Client: The target is an archaeal phage tail assembly protein: MGSLERFLGKSKEIVIDGDKITLQPLKVKEMAEFNIKEPTPEQENALVKAMINLSIFGTSDKEIDELPLSVALQLIEEISKFNGFTDERVTKITEALRKRKSGK
My starting nanobody, numbered sequentially, is: QVKLQESGGGLVQPGESLTLSCAVSVRLSNIKFMGWYRQAPGKQREMVASIDSTGSTSYLDSVKGRFTVSRDNTKNTVKLQMNSLKPEDTAIYYCNAIYLAGRDLGNYWGQGTQVTVSS

Consultant: All structures and binding effects here come from computational prediction, not laboratory measurement.

Client: In CDR3, L105 packs against target E33 and F34. Is L105H worth synthesizing for tighter binding?

Consultant: No, it is predicted to bind far more weakly than the starting design, our incumbent. No reliable pose emerges, perhaps because polar histidine suits the surface at F34 poorly.

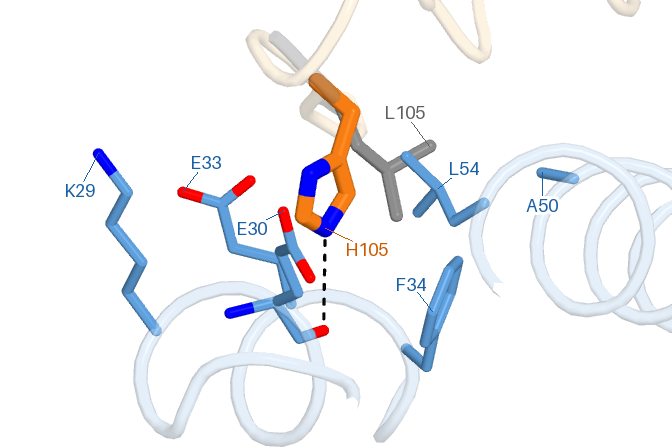
L105H near target E33 and F34, with the old side chain gray, the new orange and target residues blue. Dashes in these pictures mark polar contacts in a single prediction; the text counts only contacts that most of the models share.

Client: Binder L100 rests on target A50, N53 and L54. How does L100F+L105Q compare with the incumbent?

Consultant: Predicted binding is much weaker, with no dependable pose. Phenylalanine may crowd the helix, or glutamine may be too polar beside target F34; the pair cannot separate these.

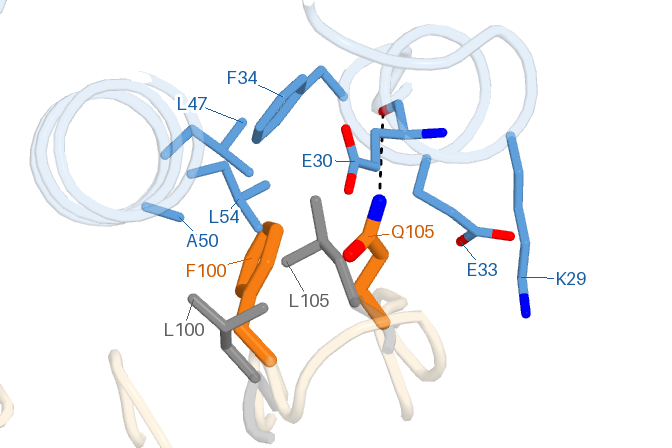
L100F+L105Q with target F34, A50 and L54.

Client: Binder N96 hydrogen-bonds to target Q43. Binder R103 touches K27 and L54, forms a salt bridge with E30 and bonds to L54's backbone. Is N96S+R103F likely to reinforce the interaction?

Consultant: No, the model has it severely undermined. S96 finds no stable partner, F103 only grazes the target, and binder Y37 loses target T40. Shortening asparagine and removing arginine's charge and hydrogen-bond donors could each contribute.

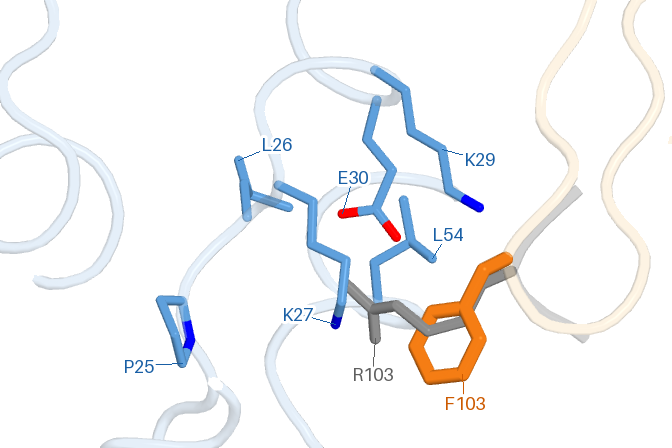
R103F with target K27, E30 and L54.

Client: In CDR1, F33 lies against target E42, Q43 and A46; in CDR2, S56 hydrogen-bonds to target R100. Would F33W+S56D mature affinity?

Consultant: No, it erodes predicted affinity. W33 keeps the same neighbors, but D56 has no lasting contact, and framework Y37 and M47 lose target T40 and E42. The larger ring may shift the binder, though neither replacement is isolated.

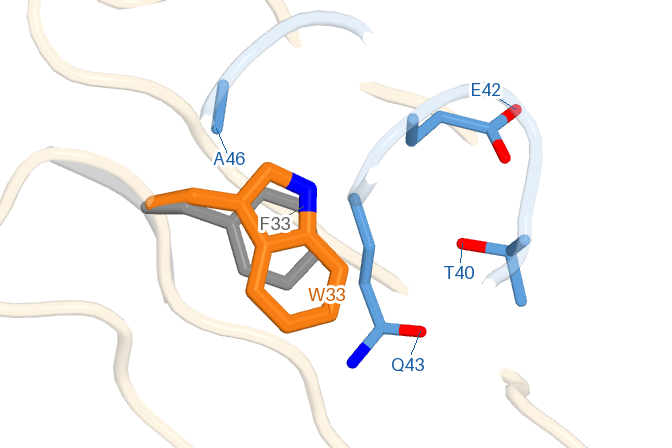
F33W with target E42, Q43 and A46.

Client: Binder D52 forms salt bridges with target K49 and R100, close to like-charged D65, while binder G102 brushes L54. Does D52F+G102D raise, lower or preserve binding?

Consultant: It roughly preserves predicted binding, so the incumbent stays. F52 packs against target E42, N45 and A46, and D102 makes no consistent contact. New packing and relief from repulsion may offset the lost salt bridges.

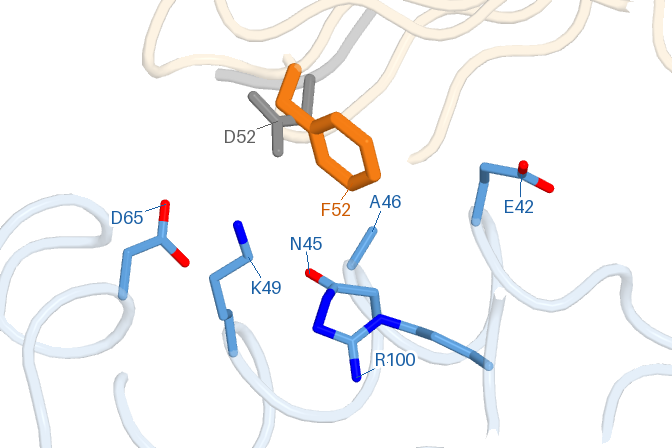
D52F with target E42, N45, A46 and K49.

Client: D52N+R103I replaces the binder's partners for target K49, R100 and E30. Is it worth making?

Consultant: No, expected binding is far worse, and the pose is uncertain. Both charges disappear, and isoleucine cannot reproduce arginine's bond to the target backbone. Since D52 proved replaceable in one pairing, I suspect R103, but cannot prove it.

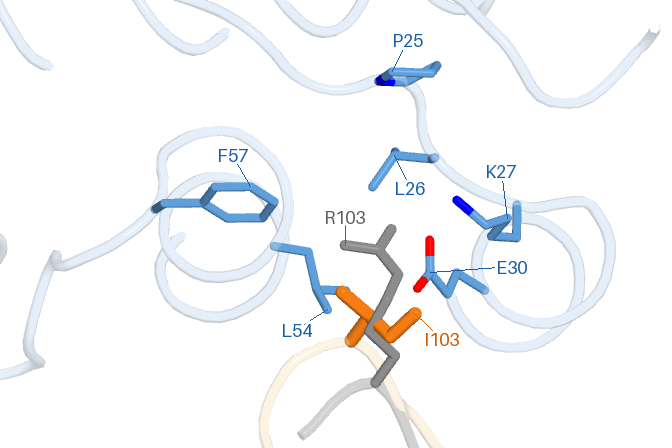
R103I with target K27, E30 and L54.

Client: How does L100V, at the binder's contact with target A50, N53 and L54, compare with the incumbent?

Consultant: It binds far more weakly in the prediction. Valine only skims A50 and L54, and binder T54 loses its bond to target D65. Being one carbon shorter, valine probably cannot fill the space leucine does.

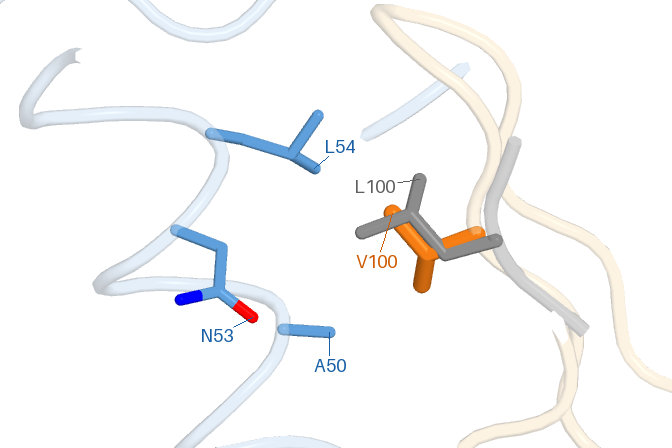
L100V with target A50, N53 and L54.

Client: In CDR1, K32 touches target A50, hydrogen-bonds to N53 and pairs with acidic D61. Would K32R reinforce the interaction?

Consultant: No, it is predicted to weaken it. Arginine retains both polar links but loses the A50 packing. Charge alone seems insufficient; lysine's slimmer tip may fit better.

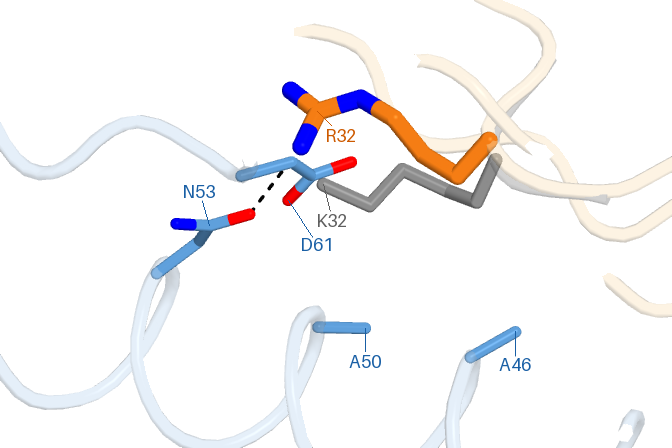
K32R with target A50, N53 and D61.

Client: Binder S56 bonds to target R100, and L105 covers E33 and F34. Would S56D+L105I count as affinity maturation?

Consultant: No, computed affinity stays about flat. D56 forms a salt bridge with target K104, and I105 adds E30 to leucine's contacts. These gains may just balance the lost hydrogen bonds to target R100 and T40.

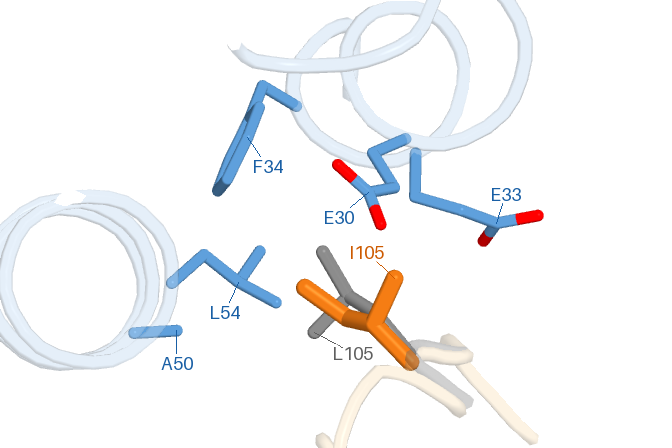
L105I with target E30, E33 and F34.

Client: Consider S56Y, at that same hydrogen bond to target R100. Does it raise, lower or preserve binding?

Consultant: It raises predicted binding, and this variant becomes the incumbent. Tyrosine trades the hydrogen bond for packing against R100. An aromatic ring plausibly suits arginine's long chain and flat, charged end, covering more than serine can.

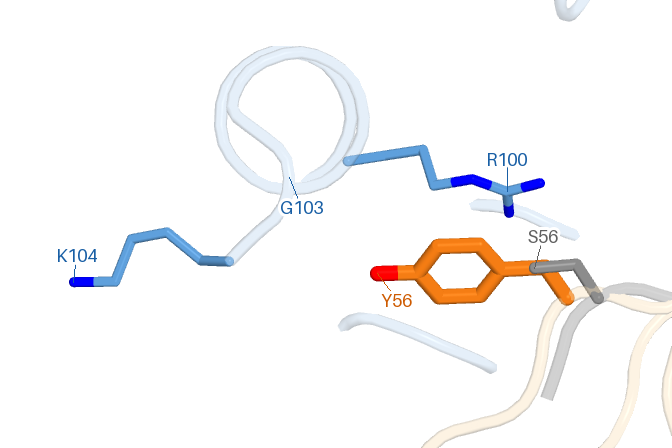
S56Y with target R100, G103 and K104.

Client: With Y56 in place, is L105I, against target E33 and F34, worth synthesizing?

Consultant: Probably not; modelled binding looks unchanged, and L105 stays. Isoleucine keeps both contacts and again reaches target E30, suggesting that either similarly sized hydrophobic side chain serves here.

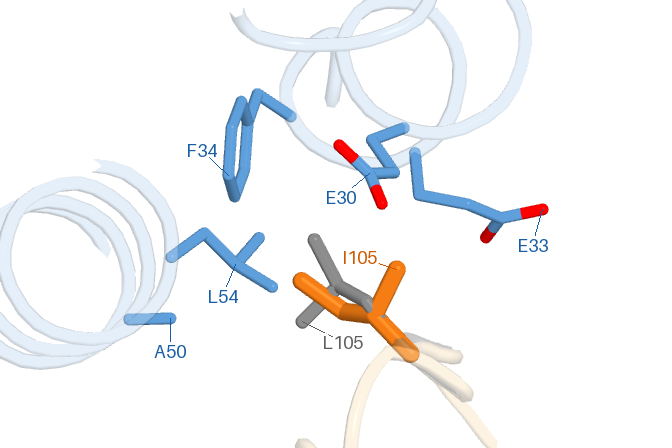
L105I beside target E30, E33 and F34.

Client: In CDR2, S50 only grazes target E42. How does S50P compare with the incumbent?

Consultant: It is expected to bind much more weakly, with no trustworthy pose. So faint a contact hardly explains that. Proline lacks a backbone hydrogen-bond donor and may distort the strand supporting CDR2.

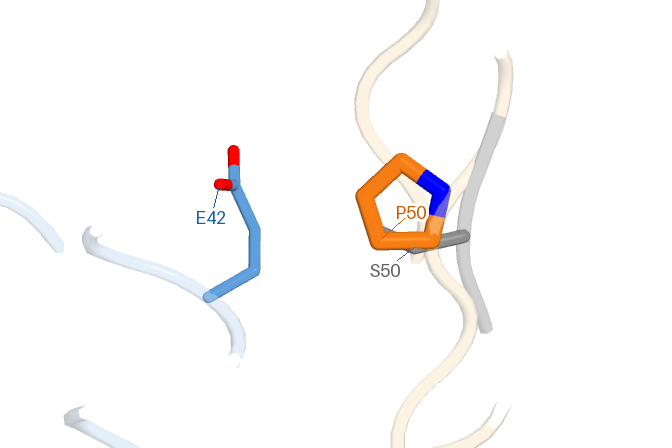
S50P laid onto the earlier design's pose, with target E42.

Client: Binder F33 contacts target E42, Q43 and A46, and S50 sits at the edge of E42. Is F33W+S50G likely to reinforce the interaction?

Consultant: Yes, the prediction has it reinforced, so both replacements join Y56 in the incumbent. W33 packs only against E42, and G50 has no regular contact. However, binder K32 and I98 gain target A46, and Y37 trades a hydrogen bond to Q43 for packing. Glycine may make room for tryptophan, which fared worse with S56D, but neither earns credit alone.

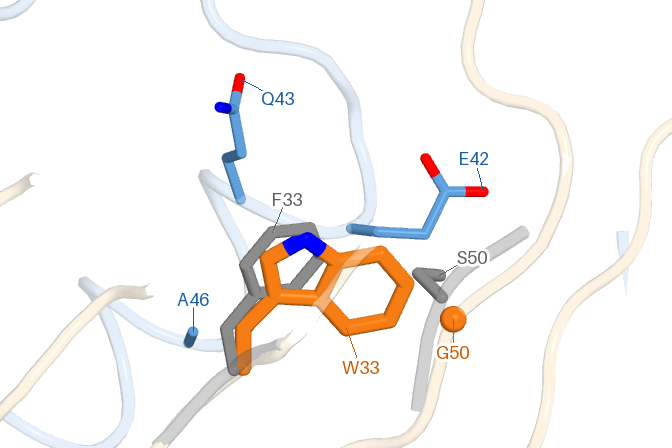
F33W+S50G with target E42, Q43 and A46.

Client: Binder K32 now packs against target A46, A50 and D61, keeping its polar links to N53 and D61. Would K32Y mature affinity?

Consultant: No, predicted affinity falls. Tyrosine touches target K49, A50 and D61, but the hydrogen bond and salt bridge vanish, and binder S53 and T54 stop packing against D61. Taken with K32R, this suggests the site needs both lysine's charge and its shape.

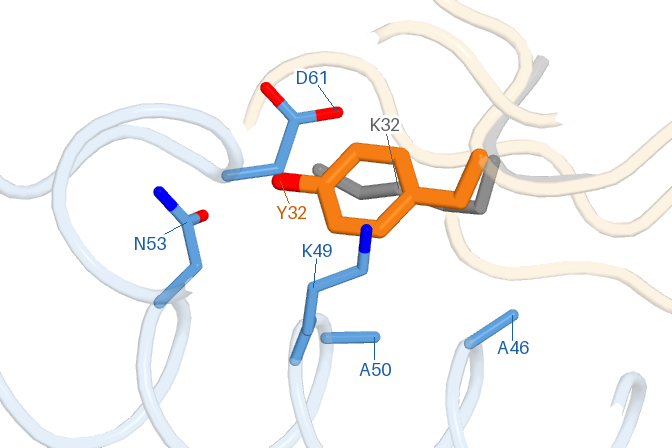
K32Y with target K49, A50, N53 and D61.

Client: Binder W33 leans on target E42. Does W33R raise, lower or preserve binding?

Consultant: It lowers predicted binding sharply, leaving no convincing pose. Although arginine could complement glutamate's charge, this position apparently depends on a ring's broad, rigid surface.

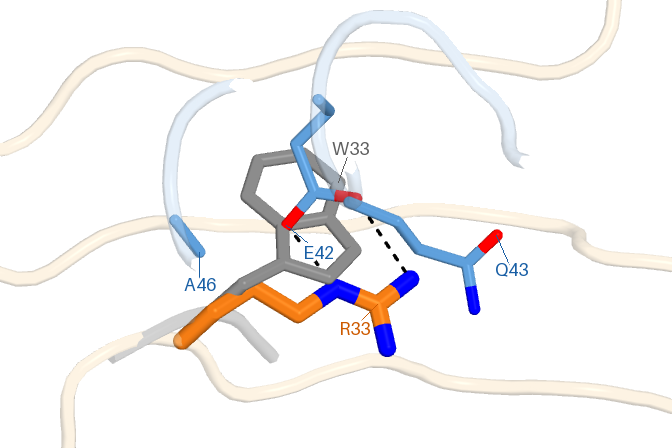
W33R with target E42, Q43 and A46.

Client: Binder T54 touches target D61 and hydrogen-bonds to D65, while Y56 lies against R100. Is T54D+Y56A worth making?

Consultant: No, it is modelled as binding far worse. D54 gains a salt bridge with target K49 but sits near negative D65, and A56 merely brushes E42. Repulsion and the missing ring could both be responsible.

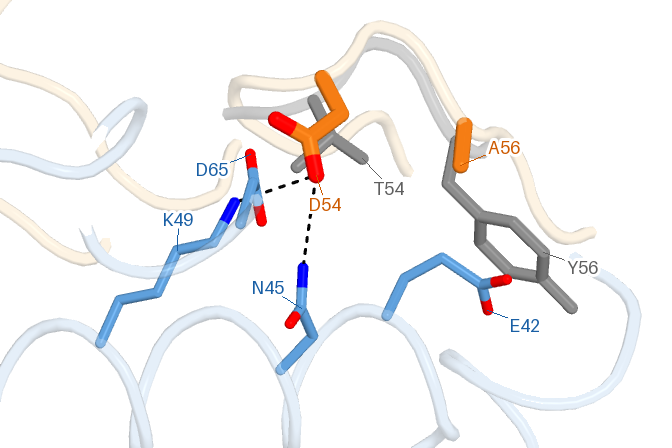
T54D+Y56A with target E42, K49 and D65, the old binder laid onto the new pose.

Client: How does L105N, at the binder's contact with target E33 and F34, compare with the incumbent?

Consultant: Predicted binding is much weaker, without a credible pose. Asparagine is close to leucine in size but polar. With histidine also faring poorly and isoleucine tolerated, this spot seems to need hydrophobic packing.

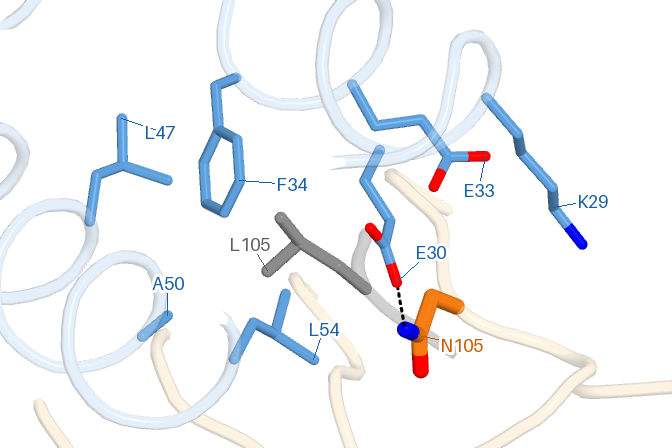
L105N with target E33 and F34.

Client: Which design is best overall?

Consultant: The incumbent, carrying F33W+S50G+S56Y, has a confidently modelled interface and better predicted binding than the start: QVKLQESGGGLVQPGESLTLSCAVSVRLSNIKWMGWYRQAPGKQREMVAGIDSTGYTSYLDSVKGRFTVSRDNTKNTVKLQMNSLKPEDTAIYYCNAIYLAGRDLGNYWGQGTQVTVSS

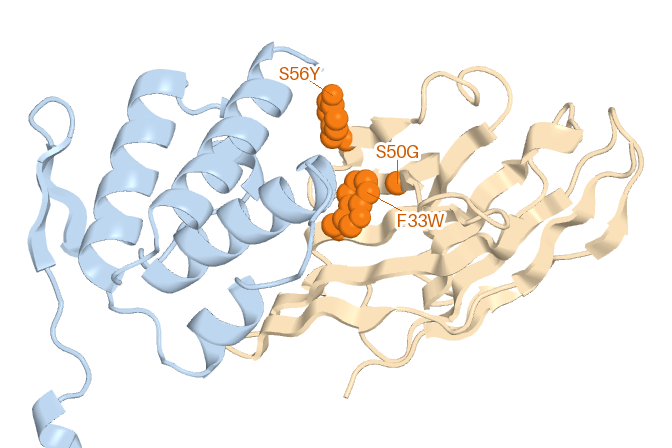
The final complex, target pale blue and binder pale orange, with changed side chains as orange spheres.

Client: What does this target want from a binder?

Consultant: The predictions favor hydrophobic CDR3 packing: leucine at 100 against target A50 and L54, and leucine or isoleucine at 105 against F34. They favor lysine at binder 32 for target N53 and D61, and tyrosine at 56 against target R100. Binder 33 suits an aromatic ring against target E42, with tryptophan favored when paired with G50. Binder R103, N96 and T54 seem worth keeping for target E30, Q43 and D65 respectively, though each was changed only in combination.

On the binder, avoid polar residues at 105, valine at 100, proline at 50, arginine at 33, and arginine or tyrosine at 32. Treat acids near target D65 cautiously, since a new salt bridge does not guarantee better predicted binding.